Design review: a minibinder for a Micrarchaeota DUF1805 domain-containing protein

The target is a DUF1805 domain-containing protein from a Micrarchaeota archaeon.

Target sequence: MREQERRFIEEVLGRVLMINIGNLPMFIYKSTKRPGYIVSYYLDISASDKVGDVAAVCGAVRSKEEFLRAKLIAVTSWAEKIGLKSGMQVKRAIKILEEYK

Starting binder sequence: PSKYKIEVIELAIGLVGANIYNKNKGILSLKDTGKIVAELFKPYEEIMKEAPIFKELAKKGKDFPEFAEEVIKQRLS

In silico complex, binder last:
Amino acid sequence: MREQERRFIEEVLGRVLMINIGNLPMFIYKSTKRPGYIVSYYLDISASDKVGDVAAVCGAVRSKEEFLRAKLIAVTSWAEKIGLKSGMQVKRAIKILEEYK
Amino acid sequence: PSKYKIEVIELAIGLVGANIYNKNKGILSLKDTGKIVAELFKPYEEIMKEAPIFKELAKKGKDFPEFAEEVIKQRLS
Repeated sequence: MREQERRFIEEVLGRVLMINIGNLPMFIYKSTKRPGYIVSYYLDISASDKVGDVAAVCGAVRSKEEFLRAKLIAVTSWAEKIGLKSGMQVKRAIKILEEYK
Repeated sequence: PSKYKIEVIELAIGLVGANIYNKNKGILSLKDTGKIVAELFKPYEEIMKEAPIFKELAKKGKDFPEFAEEVIKQRLS
């Protein structure tokens, strides 16, 4: 249980990308099992919704670990259909995207 | 660089570029937006040369600003 979850979190951390596009880094995770992505701060959720993306945004964060602990502040209507919601932890949203059991 | 990393950076270019373009319609052309995004993502230029879109554009003598422009254009379409 603890070992399986630890390995999953390590794999997820390895896939979280930190992009230094200015003073505040952009953190982004792209689902590997089905369409979806989560972005810190920089995502225009309305634009993603219009193009049919499963997408979510959290607030500003400064490390990959903080990103996983952060809460979603908005999700697209498409993300809602698969169970993502505002207030949900990013780590939990990633588990849903990756179909973790 | 892994295929996953290339795809995620390409996605980030499209997301940032589409946001800049949409918030500056009538002021910035798509070409100008591509130049801006290329400067923002300069550290990732070498990695992006492995992206399929970049490889196709390179055959036509295009470079990183035109790659960013194309990625943004495809997201807006």

Every structure and outcome here comes from computational prediction, and none from an assay.

The first variant makes the edits Y4K and L15I in the starting binder's first helix. Y4 lies against target R15, K30 and T32 and hydrogen-bonds to the backbone of R15 and K30, while L15 rests on target Y37 and L43. Predicted binding is greatly diminished, and no reliable bound structure emerges. A lysine beside the target's positive residues and a branched isoleucine could each be responsible.

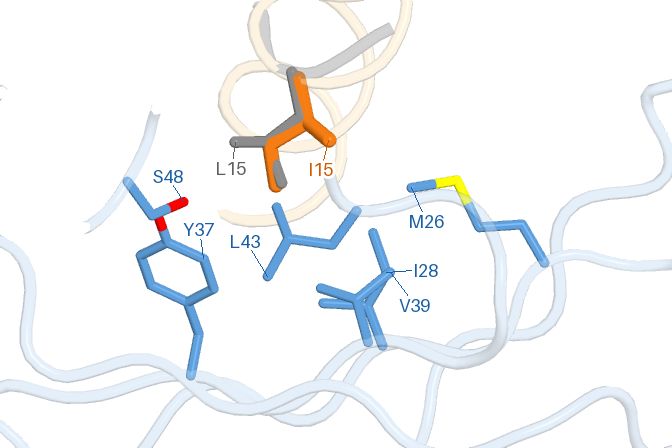
L15I near target Y37 and L43, with the old side chain gray, the new one orange and target residues blue. Dashes in these pictures mark polar contacts in a single prediction; the description keeps to bonds found in a majority of the models.

Y4F and E7Q remove the hydroxyl from binder Y4 and the charge from E7, which forms a salt bridge with target K30. The pair appears to compromise predicted binding severely. F4 keeps the tyrosine's neighbors but not its hydrogen bonds, Q7 makes no lasting contact, and binder L11 loses target I28. The polar interactions around K30 probably matter, though the two edits cannot be separated here.

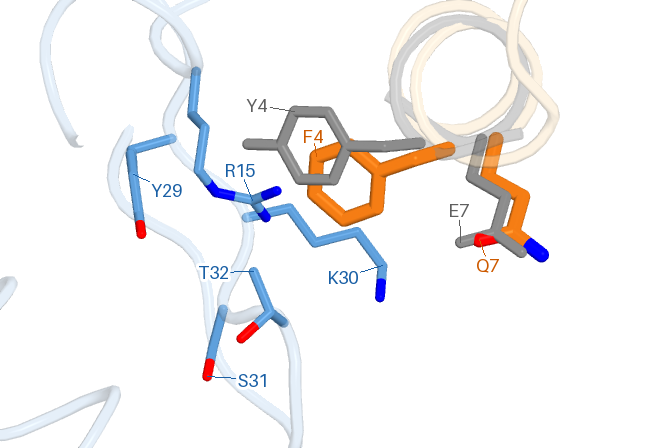
Y4F and E7Q near target R15, K30 and T32.

Y4E replaces the same tyrosine with an acid, alongside I9L, where the binder's isoleucine touches target L17. In the model, these edits seem to hurt binding badly, and the binder's placement becomes uncertain. Glutamate might complement target R15 and K30 in charge, but it lacks the ring's broad surface. The share due to I9L is unknown.

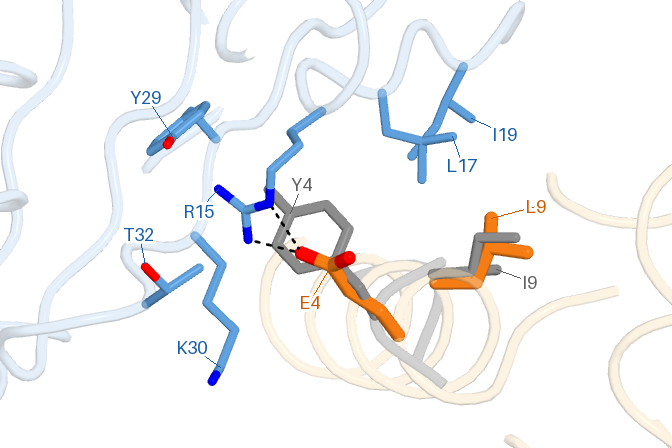
Y4E and I9L near target R15, L17 and K30.

Y4W and E7K enlarge the ring and reverse the charge at the two binder positions that meet target K30. This variant's predicted affinity is far lower than the starting design's, with no dependable complex to inspect. Tryptophan cannot reproduce the tyrosine's hydroxyl, and K7 would put like charges together, so either may contribute.

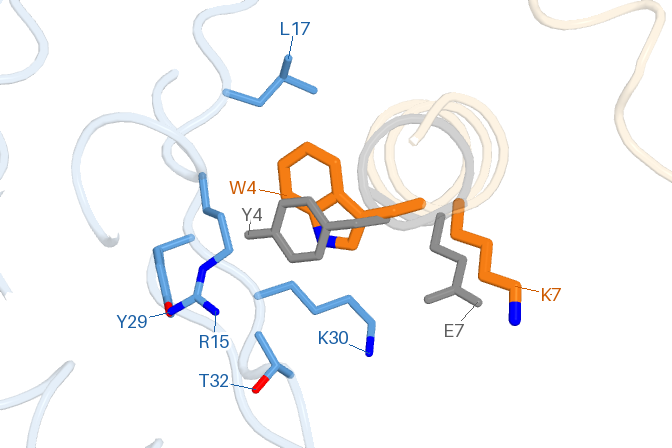
Y4W and E7K near target R15, K30 and T32.

A51S changes a binder loop residue that has no persistent contact with the target. Predicted binding is essentially preserved, and the edit is not kept. The serine also stays clear of the target, which probably explains the tolerance. Elsewhere, binder E7 settles against target K30, and binder Y44 moves its backbone hydrogen bond from target N20 to M18.

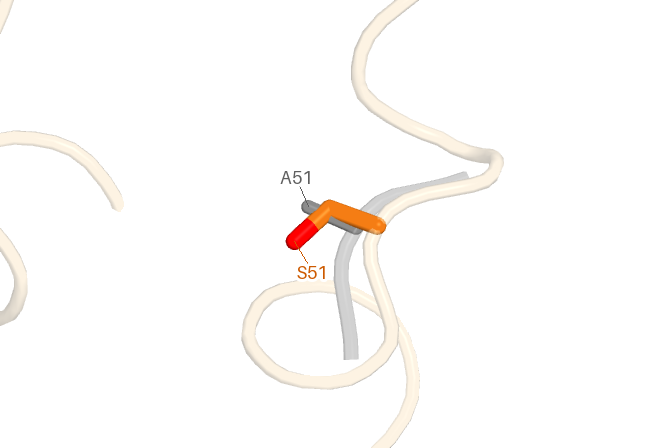
A51S, with no target residue close enough to be drawn.

L15N and F41Y add polarity at two hydrophobic contacts: binder L15 on target Y37 and L43, and binder F41, in the second helix, on target I19 and I21. They appear to compromise modelled binding heavily. The binder docks differently, with N15 grazing target A47 and V51 and Y41 hydrogen-bonding to target D53. That new bond evidently does not make up for the original arrangement.

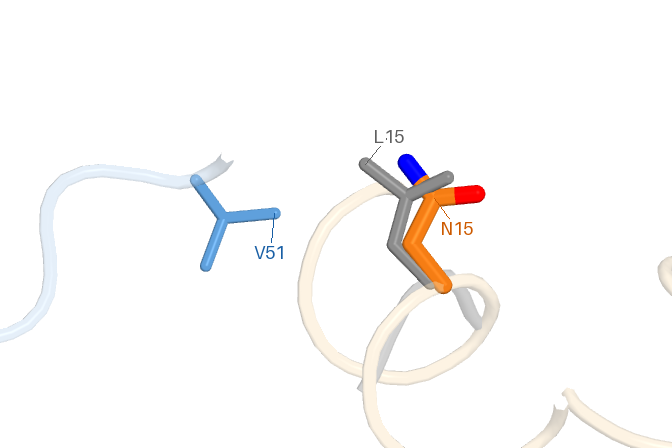
L15N near target V51, with the old binder laid onto the new pose.

E7Q returns with L15A, neutralizing the binder's partner for target K30 and shortening the side chain that reaches target Y37 and L43. The combination seems very damaging to predicted binding and yields no trustworthy structure. Losing a salt bridge and losing hydrophobic contact are both plausible causes.

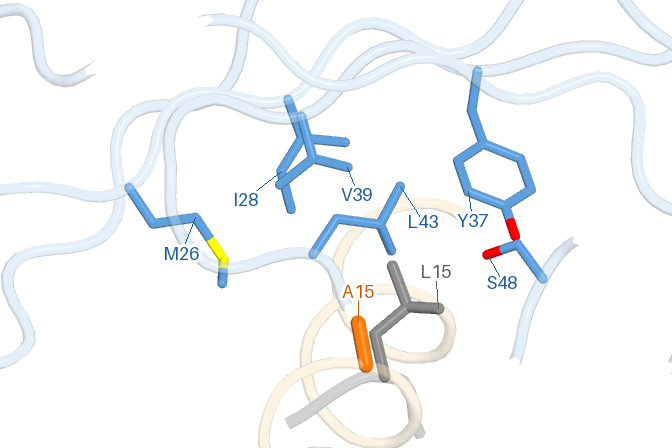
L15A near target Y37 and L43.

Y4F is now made alone, changing only the binder tyrosine that hydrogen-bonds to the backbone of target R15 and K30. Its computed affinity is far lower than the starting design's. F4 touches only R15, and the hydrogen bonds are gone. Since only a hydroxyl has been removed, that group probably anchors the ring, which would fit the results with lysine, glutamate and tryptophan as well.

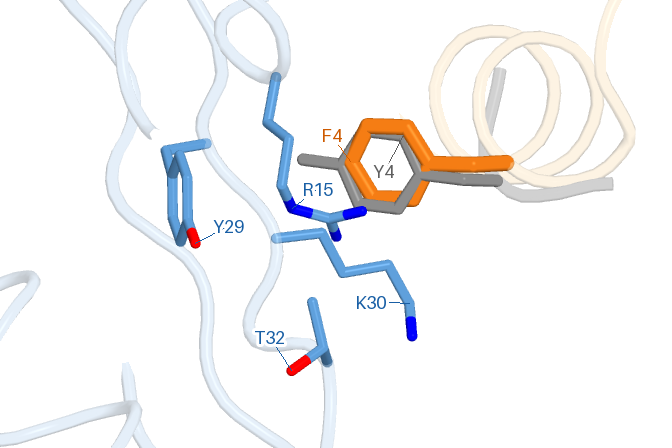
Y4F near target R15, K30 and T32.

K5E reverses the charge of a first-helix residue that lies against target L17. Predicted binding is enhanced, and this becomes the working design. E5 still touches L17, while binder Y4 gains contact with L17 and binder E7 rests against target K30. E5 forms no salt bridge itself, so the benefit may come from a better overall charge match with the region around target R15 and K30.

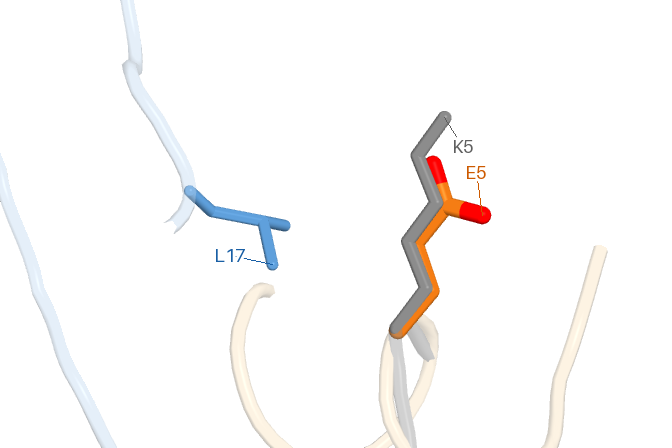
K5E beside target L17.

L15K and V16M are made on this K5E background, where binder L15 meets target Y37 and L43 and binder V16 meets target M26. They appear to compromise predicted binding severely, and the complex cannot be modelled with confidence. Burying a charge on a hydrophobic patch is a likely cost, although the longer methionine could also interfere.

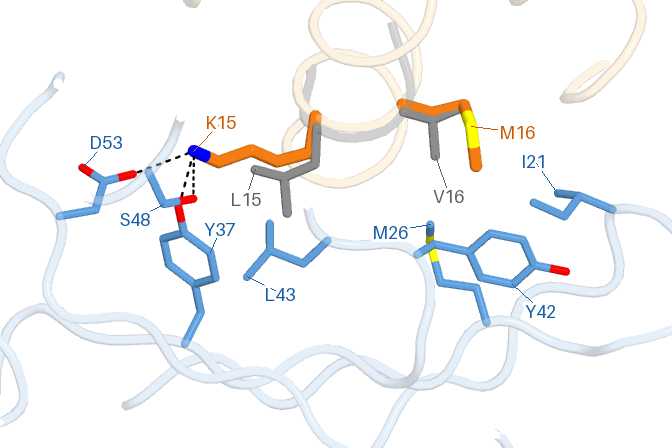
L15K and V16M near target M26, Y37 and L43.

V8I is paired with R75Y. Binder V8 sits among target L17, I28 and K30, and R75, in the fourth helix, hydrogen-bonds to target Y37 and forms a salt bridge with D53. The pair seems to hurt computed binding greatly, leaving no credible bound arrangement. Tyrosine cannot supply the salt bridge, and isoleucine may crowd the valine's site.

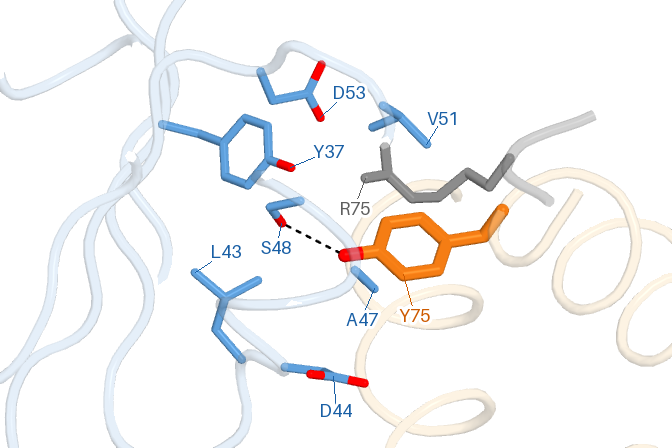
R75Y near target Y37, S48 and D53.

I27K and L40E put charges in place of two hydrophobic binder residues. I27 is in a loop with no regular target contact, and L40, in the second helix, only brushes target N20 and I21. Predicted affinity is higher than the working design's, so both edits are carried forward with K5E. E40 hydrogen-bonds to the backbone of target G22, while K27 stays off the interface. Binder A12 now meets target M26, and binder V16 meets I21. The new hydrogen bond is a plausible cause, but neither edit is tested alone.

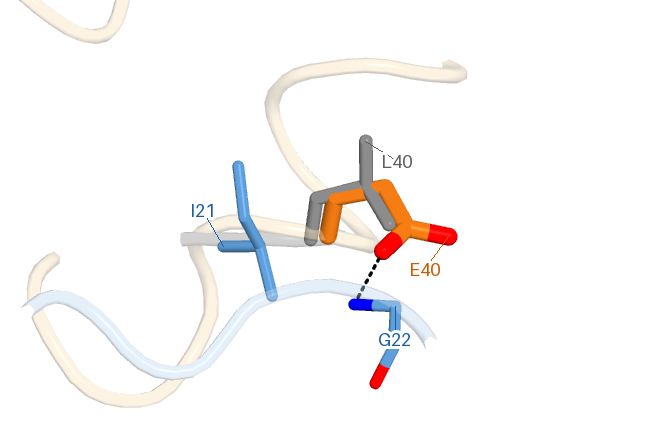
L40E near target I21 and G22.

I9E places an acid where the binder's isoleucine lies against target L17. Modelled binding is sharply diminished. E9 only skims target L17 and I19, and binder Y4 loses L17. Binder N19 and E40 also lose their hydrogen bonds to the backbone of target Y42 and G22, respectively. Unlike position 5, this position seems to need a hydrophobic side chain, perhaps because it is more buried.

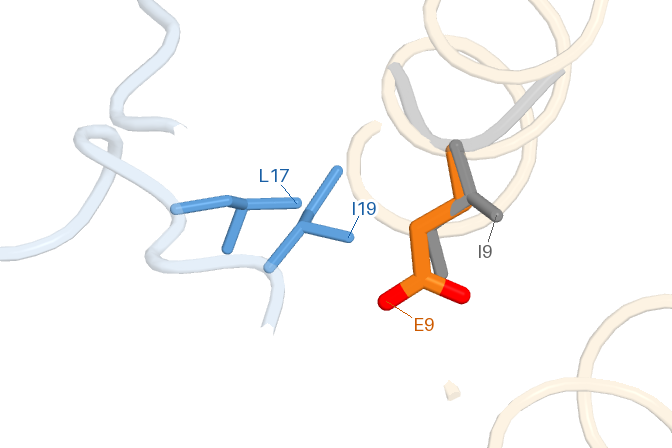
I9E near target L17 and I19.

V8I alone adds one carbon to the binder side chain that sits among target L17, I28 and K30. It appears to compromise predicted binding. I8 keeps the same neighbors, but binder Y4 loses target L17, A12 loses target M26, and E40 loses its bond to target G22. The extra bulk probably nudges the binder out of its close fit.

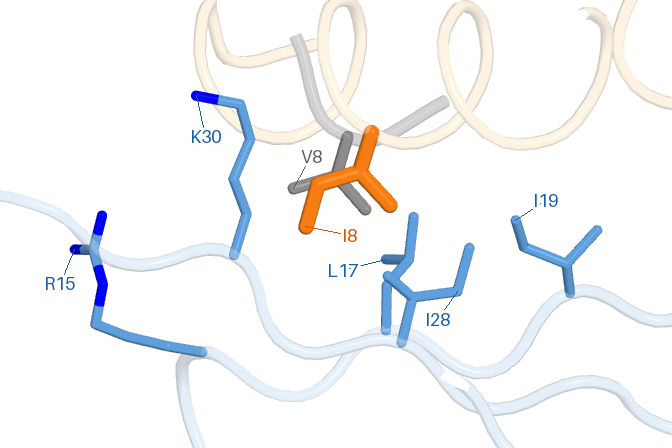
V8I near target L17, I28 and K30.

V8L tries another shape at that site, together with F41Y, where the binder's phenylalanine covers target I19 and I21. These edits seem to hurt predicted binding badly. L8 retains the valine's contacts, but binder Y41 keeps only I21. Binder Y4 also comes away from target L17 and T32, and E7 no longer rests against target K30. Crowding at position 8 fits the V8I result, and the added hydroxyl at position 41 may compound it.

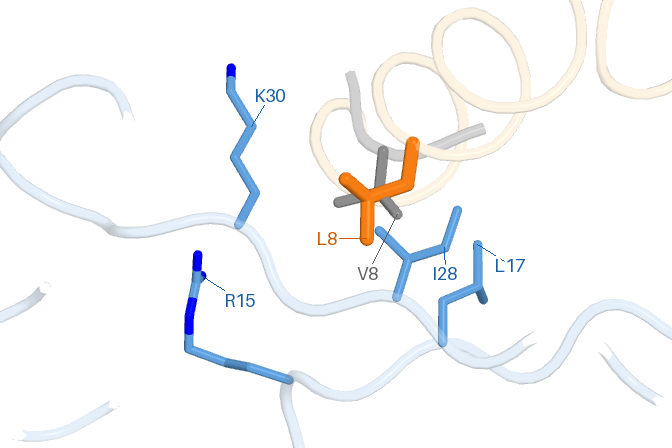
V8L near target L17, I28 and K30.

Y44A removes a second-helix ring that rests on target I19 and hydrogen-bonds to the backbone of N20. The variant's expected affinity is lower than the working design's. A44 makes no sustained contact, binder A12 loses target M26, and binder N19 loses its bond to target Y42. The tyrosine probably steadies the interface through both its ring and its hydroxyl.

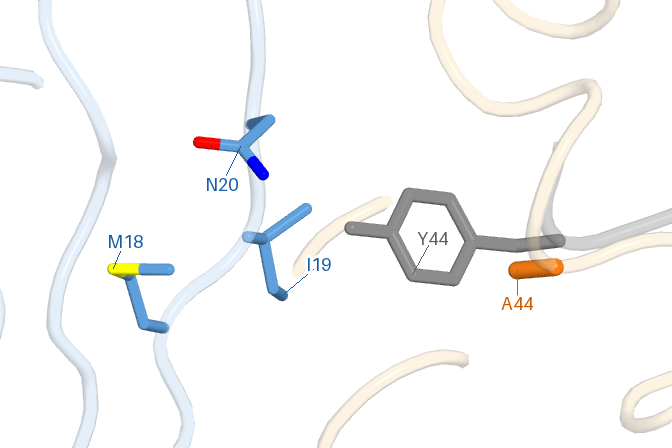
Y44A near target I19 and N20.

V8L is combined with Y44L, enlarging the binder residue among target L17, I28 and K30 and replacing the tyrosine that meets target I19 and N20. Predicted binding is greatly diminished. L8 again keeps its neighbors, while L44 hardly reaches I19 and cannot make the hydrogen bond. Binder Y4 loses target L17, and E7 and L11 lose their packing against target K30. Both edits may contribute, given the single changes at these positions.

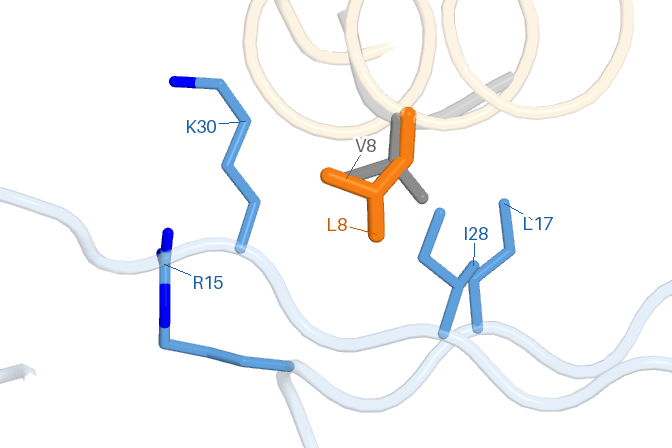
V8L near target R15, L17, I28 and K30.

V16G and N19W shrink one first-helix residue and enlarge another. Binder V16 touches target I21, M26 and Y41, while N19 touches target L43 and hydrogen-bonds to the backbone of Y42. The pair appears roughly neutral for predicted binding and is not kept. G16 has only slight contact with M26, but W19 spreads over target Y41, Y42 and L43. Among other shifts, binder F41 loses target I21 and A12 gains target I28. The large ring may compensate for the missing valine.

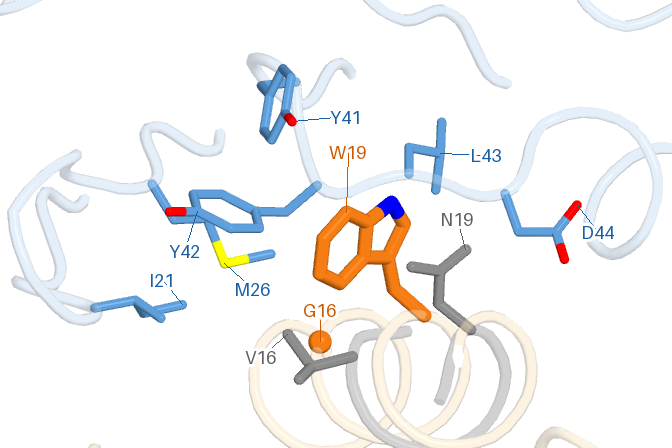
N19W and V16G near target M26, Y41, Y42 and L43.

E5N and L15F neutralize the binder acid beside target L17 and put a ring in place of the leucine on target Y37 and L43. They seem to hurt modelled binding severely. N5 scarcely meets L17, and F15 contacts target M26, I28, V39 and L43 but not Y37. Binder Y4, L11 and A12 lose target L17, K30 and M26, respectively. The ring may displace the helix, and the lost charge may also count.

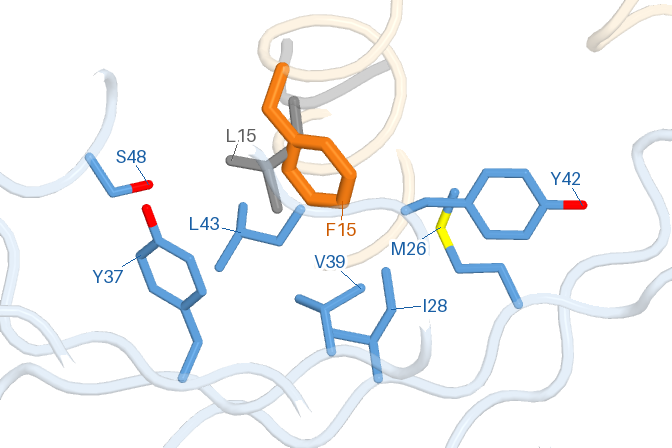
L15F near target M26, I28, Y37, V39 and L43.

The best design overall carries K5E, I27K and L40E. It has a confidently modelled interface and is predicted to bind far better than the starting design.

Final binder sequence: PSKYEIEVIELAIGLVGANIYNKNKGKLSLKDTGKIVAEEFKPYEEIMKEAPIFKELAKKGKDFPEFAEEVIKQRLS

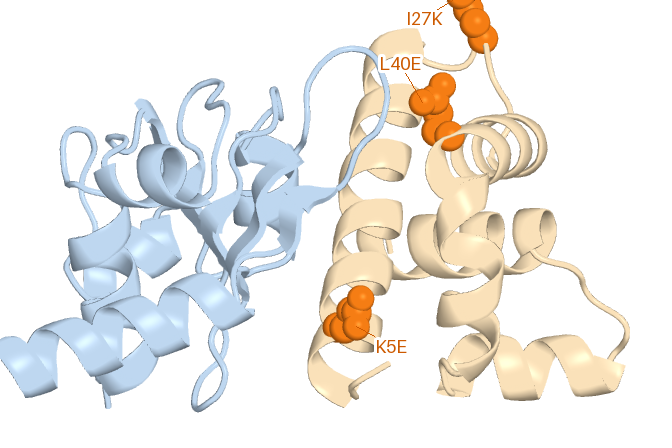
The whole final complex, with the target pale blue, the binder pale orange and the side chains that differ from the start as orange spheres.

The predictions favor a binder whose first helix fits closely over the target's strands. The clearest needs are tyrosine at position 4, with its hydroxyl available to the backbone of target R15 and K30, a small valine at position 8, and a hydrophobic residue such as isoleucine at position 9 against target L17. Glutamate is favored over lysine at position 5. In the second helix, tyrosine at position 44 supplies both contact with target I19 and a hydrogen bond to N20. Glutamate at position 40 reaches target G22, although its benefit is seen only together with I27K.

The predictions also favor keeping binder E7 opposite target K30, L15 on target Y37 and L43, F41 on target I19 and I21, and R75 paired with target D53, with the caveat that each is changed only alongside another edit. Binder position 51 tolerates serine, and positions 16 and 19 accept a joint exchange of bulk. The changes to avoid are removing the hydroxyl at position 4, enlarging position 8, placing an acid at position 9 and stripping the ring from position 44.